# Changing a minibinder against a putative pterin-4-alpha-carbinolamine dehydratase

The target was a putative bacterial pterin-4-alpha-carbinolamine dehydratase.

Target sequence: MKAISEKQINERLKEFEGWEYQEGALHTIFEFEDFKEAFSAMTRIAFECENLNHHPEWSNVYNSLEIYLSTHDADGVTEKDFELAAIIDELIG

Starting binder sequence: MSEEAYIYIEITVKWPGYPGSFTVRVLKDKDGDLSIEPLSPNMPEELQEDMEDALEELADELN

Folding the sequences together gives this model.
């Protein structure tokens, strides 16, 4: 699996709202109404990550969830990262 | 708990007013039921209650 060029990443990101290319990864921040909504989202996403065998780097503070998606083996962003981004958007919604 | 767990994931959160972070294991058993195993010591009672409430609501969503 090979990393996608920055040009192609930015073109694909036009189909996404709230995601950006930053630090070699797809990046977003979600703000939930409260901690329970954030924790529920993280739980659903984490179980999907097990199904995909692909995991984000993320950081939670109460109602806030910051997410970075990249593929370490490819040293960059791959199609798996976009697949996961789409799943996350669908779960959070 | 949950010697019958089918799969688990680990989640790390930060709670306002407390230093550091707290890690829990969320377990899904073979029937699809969710439960929490705290991995960090001294988890705030409010944090645990919110986690359990979130999982209870999530389970209702799945049914």
């Amino acid at each position: 699996m090979k990393a996608i060029s920055e040009k192609q990443i930015n073109e694909r990101l036009k189909e996404f709202e709230g995601w950006e290319y930053q630090e070699g990864a797809l990046h977003t921040i979600f703000e939930f109404e409260d901690f329970k909504e954030a924790f529920s989202a993280m739980t659903r996403i984490a179980f999907e990550c097990e199904n995909l065998n692909h995991h984000p780097e993320w950081s939670n503070v109460y109602n806030s969830l910051e997410i970075y998606l990249s593929t370490h083996d490819a040293d960059g962003v791959t199609e798996k990262d976009f697949e996961l981004a789409a799943i996350i958007d669908e779960l959070i919604g | 708990m949950s010697e019958e767990a089918y799969i688990y994931i680990e989640i790390t959160v930060k709670w306002p007013g407390y230093p550091g972070s707290f890690t829990v294991r969320v377990l899904k058993d073979k029937d699809g039921d969710l439960s929490i195993e705290p991995l960090s010591p001294n988890m705030p009672e409010e944090l645990q209650e919110d986690m359990e409430d979130a999982l209870e609501e999530l389970a209702d969503e799945l049914n």

All structures and binding outcomes described here were computed predictions, not measurements.

## Variant 1

With Asp53→Leu, Ala54→Ile and Glu57→Arg, the variant was predicted to bind less strongly than the template (the best design so far, here the starting binder). In the binder's helix, Ala54 had touched target Lys36, and isoleucine also reached target Phe39 and Ser40. Arg57 removed a like-charge pairing with target Glu37, but neither it nor Leu53 made steady contact. Binder Asp50 and Met51 lost target Phe35, suggesting that added bulk had shifted the helix.

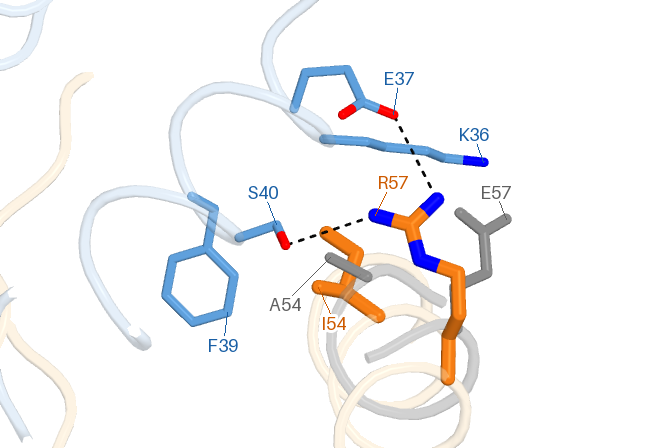
Ala54→Ile and Glu57→Arg near target Lys36, Glu37, Phe39 and Ser40, with old side chains gray, new ones orange and target residues blue. Throughout, dashed lines are the polar contacts of just the one model drawn; the text counts only contacts that most of the models share.

## Variant 2

For the Val26→Asn and Leu34→Ile variant, predicted binding deteriorated. Both strand positions still touched target Phe47, and both gained target Thr43, the asparagine through a hydrogen bond. That bond may not have repaid the cost of stripping water from an amide beside an aromatic ring, although neither change was tested alone.

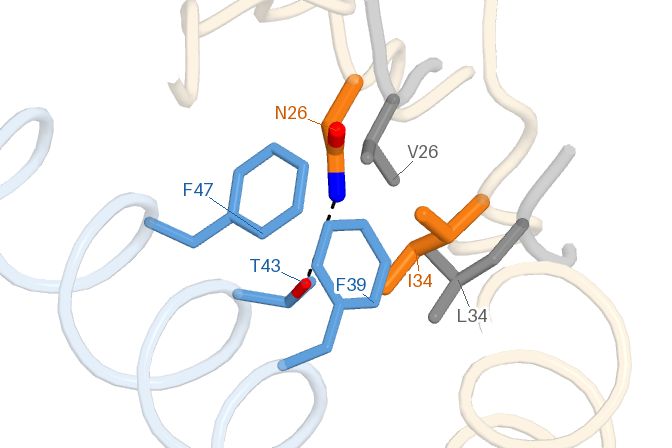
Val26→Asn and Leu34→Ile with target Phe39, Thr43 and Phe47.

## Variant 3

This variant carried Pro16→Tyr and Val24→Trp; modelled binding was greatly diminished. The binder's loop proline had rested against target Tyr62, which the new tyrosine only grazed. In the second strand, Val24 had met target Phe39, whereas tryptophan found no stable partner. Binder Leu55 also lost target Thr43. The larger rings apparently fitted poorly where compact side chains had sat.

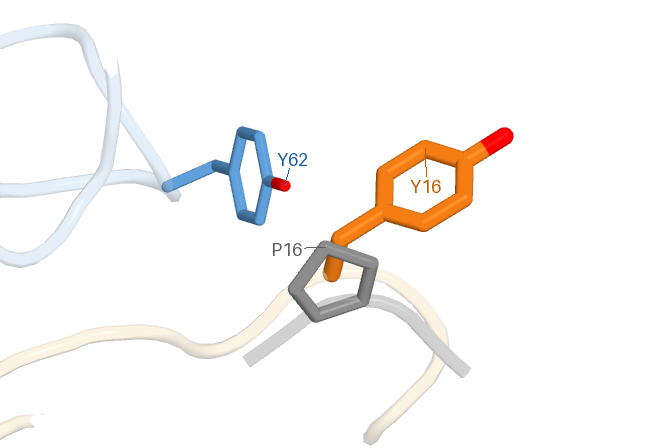
Pro16→Tyr beside target Tyr62.

## Variant 4

The Tyr8→Leu, Val13→Ala and Val24→Trp variant was predicted to be a far weaker binder than the template. In the first strand, Leu8 reached target Ala46, Phe47 and Glu50, where tyrosine had only brushed Phe47, but Ala13 gave up valine's contact with target Phe35. Binder Trp24 now touched target Phe35 and Phe39. However, binder Ile11 lost Phe39, and binder Ile7 and Val26 lost Phe47, so new contacts may have displaced better ones.

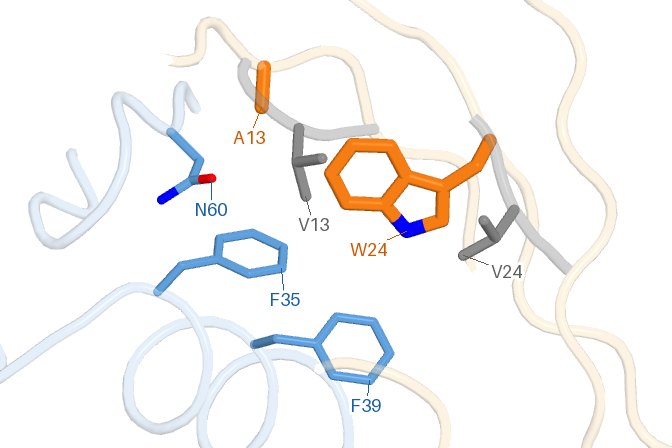
Val13→Ala and Val24→Trp with target Phe35, Phe39 and Asn60.

## Variant 5

Ile9→Val, Lys14→Arg and Asp29→Met were evaluated together, and the variant was predicted to bind more strongly. Val9 kept isoleucine's contacts with target Ala46, Phe47 and Glu50. Arg14 retained the backbone hydrogen bonds to target Asn60 and Tyr62 and the packing against Val61, while position 29 stayed off the interface. Binder Ile11 gained target Ala46, and binder Leu34 lost target Phe47. These small shifts did not clearly explain the gain. All three changes entered the template.

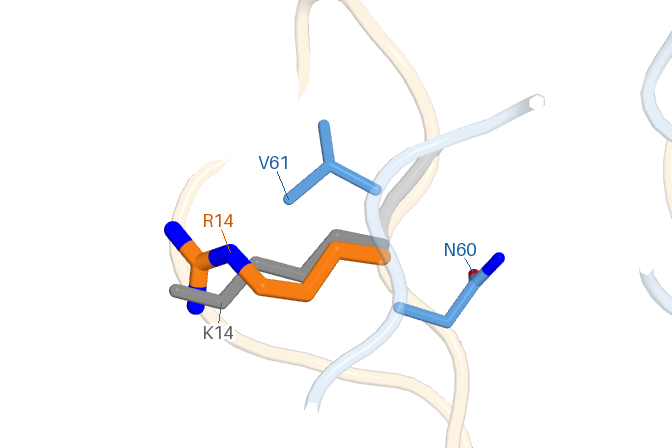
Lys14→Arg beside target Asn60 and Val61.

## Variant 6

When Tyr8→Ser and Ile11→Leu were assessed, computed binding roughly matched the template's, and neither was kept. Binder Tyr8 had only skimmed target Phe47, so serine sacrificed little. Binder Leu11 held target Phe39, Met42 and Thr43 but lost Ala46, suggesting that this largely nonpolar patch tolerated a differently branched side chain of equal size.

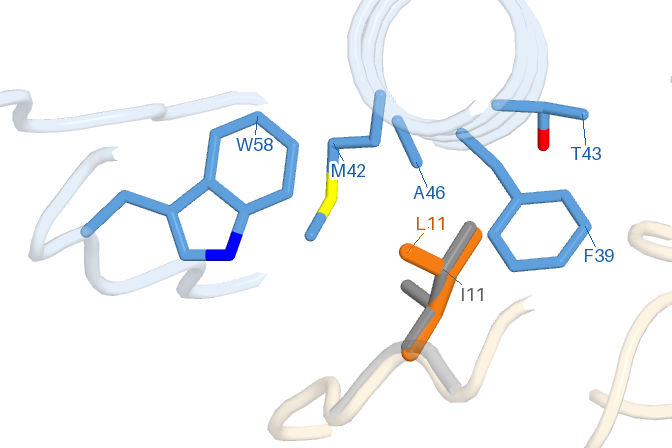
Ile11→Leu among target Phe39, Met42, Thr43, Ala46 and Trp58.

## Variant 7

For Trp15→Ile with Leu55→Val, predicted binding persisted about unchanged, and the template stood. In the binder's loop, isoleucine touched target Phe35 and Tyr62 as tryptophan had, so an aromatic ring seemed unnecessary. In the helix, the shorter Val55 kept target Phe39 but no longer reached Thr43. New contacts elsewhere, including binder Pro16 with target Val61, may have compensated.

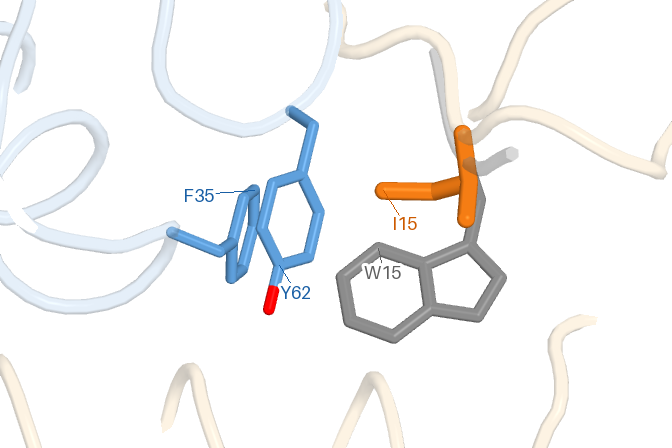
Trp15→Ile with target Phe35 and Tyr62.

## Variant 8

The changes were Thr12→Tyr and Asp50→Trp; predicted binding fell sharply. Binder position 12 made only glancing contact before and after. In the helix, Trp50 kept aspartate's contacts with target Phe35 and Lys36 and added Asp34. The contacts did not explain the fall, though removing a negative charge near that lysine might have contributed.

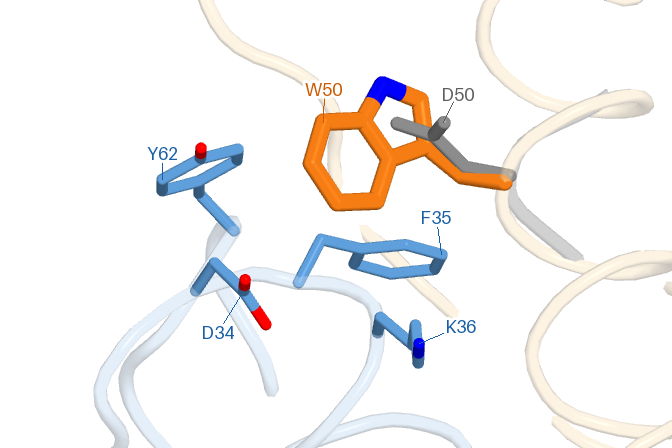
Asp50→Trp near target Asp34, Phe35, Lys36 and Tyr62.

## Variant 9

The Ile7→Val and Glu61→Thr variant was essentially no different from the template in modelled binding and was not adopted. Valine preserved the first strand's contact with target Phe47. Threonine removed a salt bridge between binder Glu61 and target Arg44, which suggested that this pair contributed little, as is common for charges exposed to water.

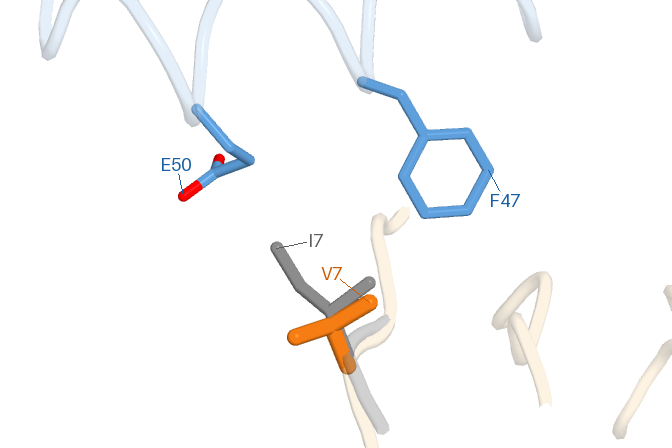
Ile7→Val beside target Phe47 and Glu50.

## Variant 10

Evaluated with Ile7→Gly and Ser21→Ala, the binder was expected to bind more strongly than the template. Glycine gave up isoleucine's contact with target Phe47, and loop position 21 had no steady target contact in either form. The contacts offered no reason for the gain, but position 7 evidently did not need a side chain. Both changes were carried forward.

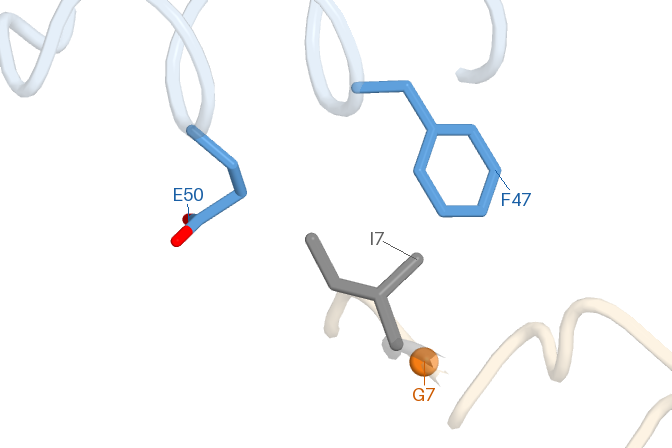
Ile7→Gly near target Phe47 and Glu50.

## Variant 11

With Val24→Leu and Leu34→Ala, the variant was computed to bind less strongly than the template. Leucine still touched target Phe39, while alanine lost a marginal contact with target Phe47. Binder Val13 and Leu55 lost target Phe39 and Thr43, respectively, although binder Ile36 and Val26 picked these up. As in the tryptophan variants, enlarging position 24 may have disturbed the surrounding packing.

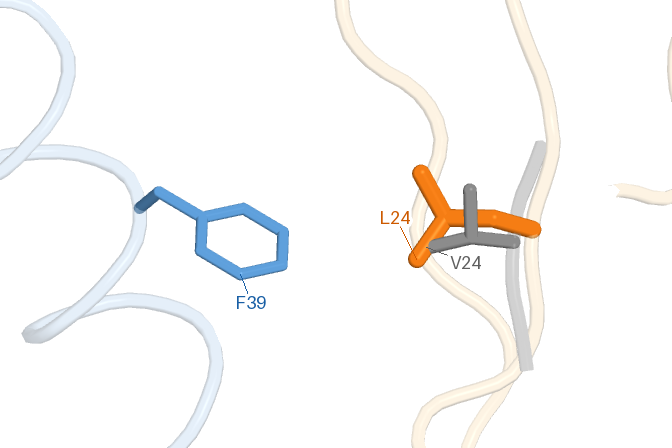
Val24→Leu beside target Phe39.

## Variant 12

For the Ile11→Leu and Ala54→Phe variant, predicted binding deteriorated severely. Binder Leu11 again lost target Ala46. Phenylalanine extended beyond alanine's partner, target Lys36, to Phe35 and Phe39. Meanwhile, binder Arg14 lost its backbone-to-backbone hydrogen bond with target Asn60, and binder Trp15 and Val24 lost target Tyr62 and Phe39, respectively. Since Leu11 had been tolerated earlier, crowding at position 54 was the likelier cause.

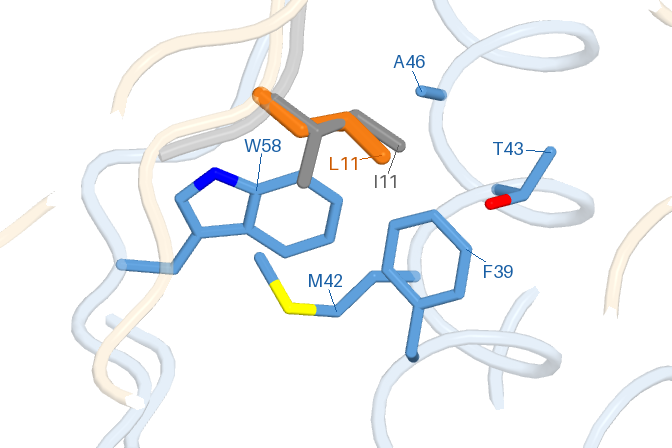
Ile11→Leu with target Phe39, Met42, Thr43, Ala46 and Trp58.

## Variant 13

This variant combined Met51→Glu and Leu55→Ala; modelled binding was roughly preserved, and the template stayed. Glutamate touched target Phe35 and Phe39 as methionine had, perhaps through its methylene groups. Alanine lost leucine's contacts with target Phe39 and Thr43, but binder Val26 gained both, possibly making up for the smaller helix residue.

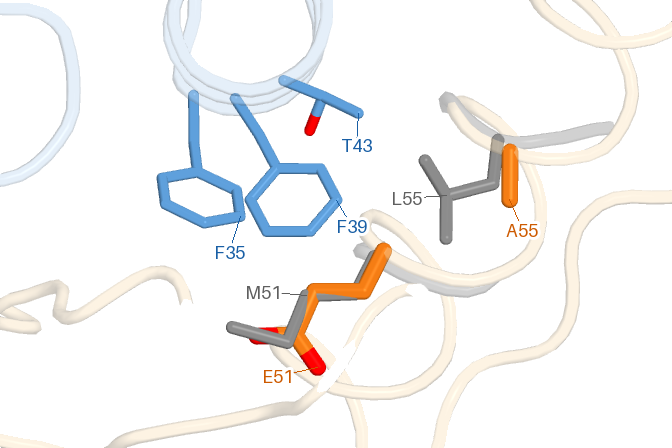
Met51→Glu and Leu55→Ala with target Phe35, Phe39 and Thr43.

## Variant 14

The Ile11→Leu, Lys28→Ala and Glu56→Asp variant was about equal to the template in predicted binding and was set aside. Binder Leu11 once more lost only target Ala46. In the second strand, Ala28 still touched target Phe47, so lysine's length and charge appeared dispensable. Helix position 56 remained off the interface.

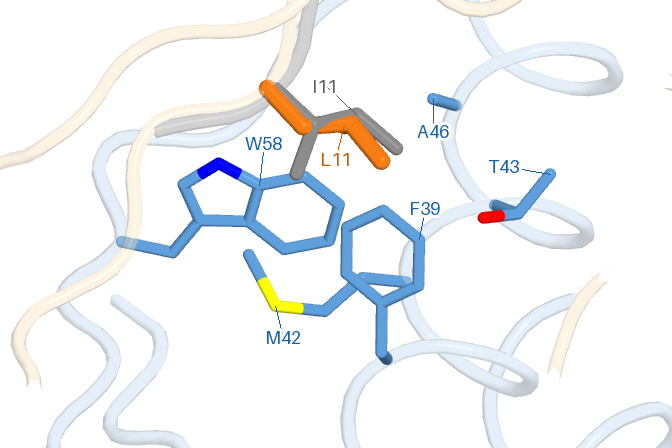
Ile11→Leu near target Phe39, Met42, Thr43, Ala46 and Trp58.

## Variant 15

Met1→Ser and Asp60→Arg were evaluated, and this binder was predicted to bind more strongly than the template. Neither the N-terminal residue nor helix position 60 made steady target contact, before or after. An effect on overall charge or the binder's fold was possible, but the contacts gave no explanation. Both changes joined the template.

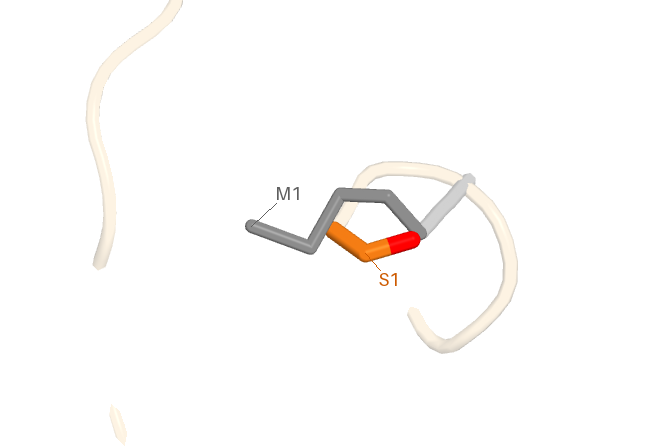
Met1→Ser, with no target residue near enough to be drawn.

## Variant 16

When Val24→Arg, Leu47→Val and Leu58→Ile were assessed, predicted binding was far weaker than the template's. Both helix positions kept their partners, target Phe35 for Val47 and target Thr43 and Arg44 for Ile58. Arginine lost valine's contact with target Phe39, and binder Val13 lost that ring too. Binder Asp53 also lost its salt bridge to target Lys36. A long, charged side chain at nonpolar position 24 was a plausible cause, though it was not isolated.

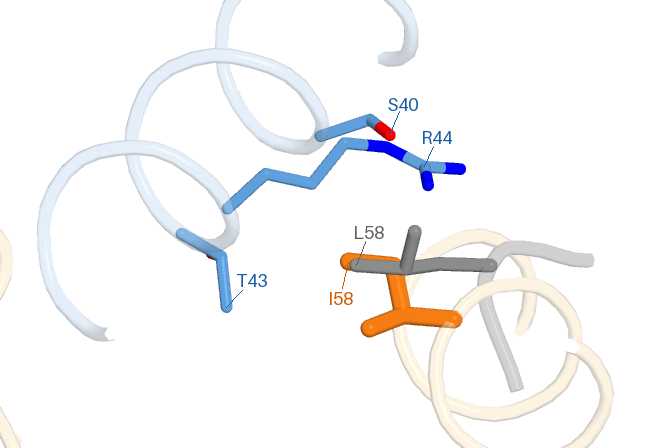
Leu58→Ile beside target Ser40, Thr43 and Arg44.

## The resulting design

Variant 15 was the best overall, with far better predicted binding than the starting binder. It carried Met1→Ser, Ile7→Gly, Ile9→Val, Lys14→Arg, Ser21→Ala, Asp29→Met and Asp60→Arg.

Final binder sequence: SSEEAYGYVEITVRWPGYPGAFTVRVLKMKDGDLSIEPLSPNMPEELQEDMEDALEELARELN

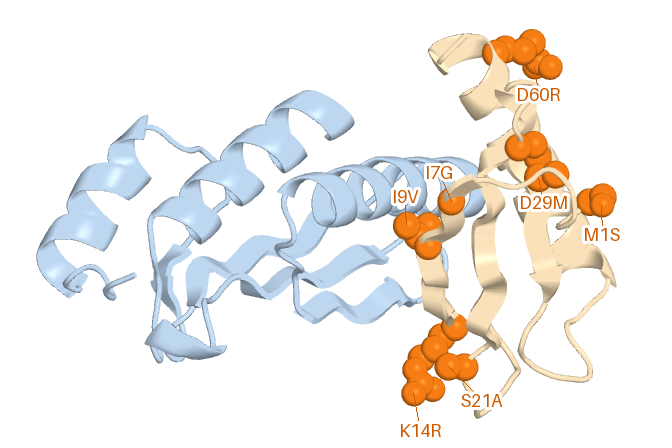
The whole final complex, with the target pale blue, the binder pale orange and side chains that differ from the start as orange spheres.

## What this target wants from a binder

The predictions favored compact, mostly nonpolar packing along the target's helical face of Phe35, Phe39, Met42, Thr43, Ala46 and Phe47. The binder's strands supplied Val9, Ile11, Val13, Val24 and Val26, and its helix added Leu47, Met51, Leu55 and Leu58. Binder position 14, as lysine or arginine, bonded through its backbone to target Asn60 and Tyr62. Binder Trp15 and Pro16 covered that tyrosine, while binder Asp50 and Asp53 placed negative charge beside target Lys36.

Within their combinations, the predictions tolerated leucine at binder position 11, isoleucine at 15, alanine at 28, glutamate at 51 and smaller residues at 55. They disfavored every variant that enlarged Val24 or Ala54, as well as those containing Ala13, Tyr16, Asn26 or Trp50. Because changes always came in groups, these assignments remained inferences. Overall, the predictions favored conserving the central packing and backbone pairing, varying peripheral positions, and avoiding extra bulk at the interface even when it added contacts.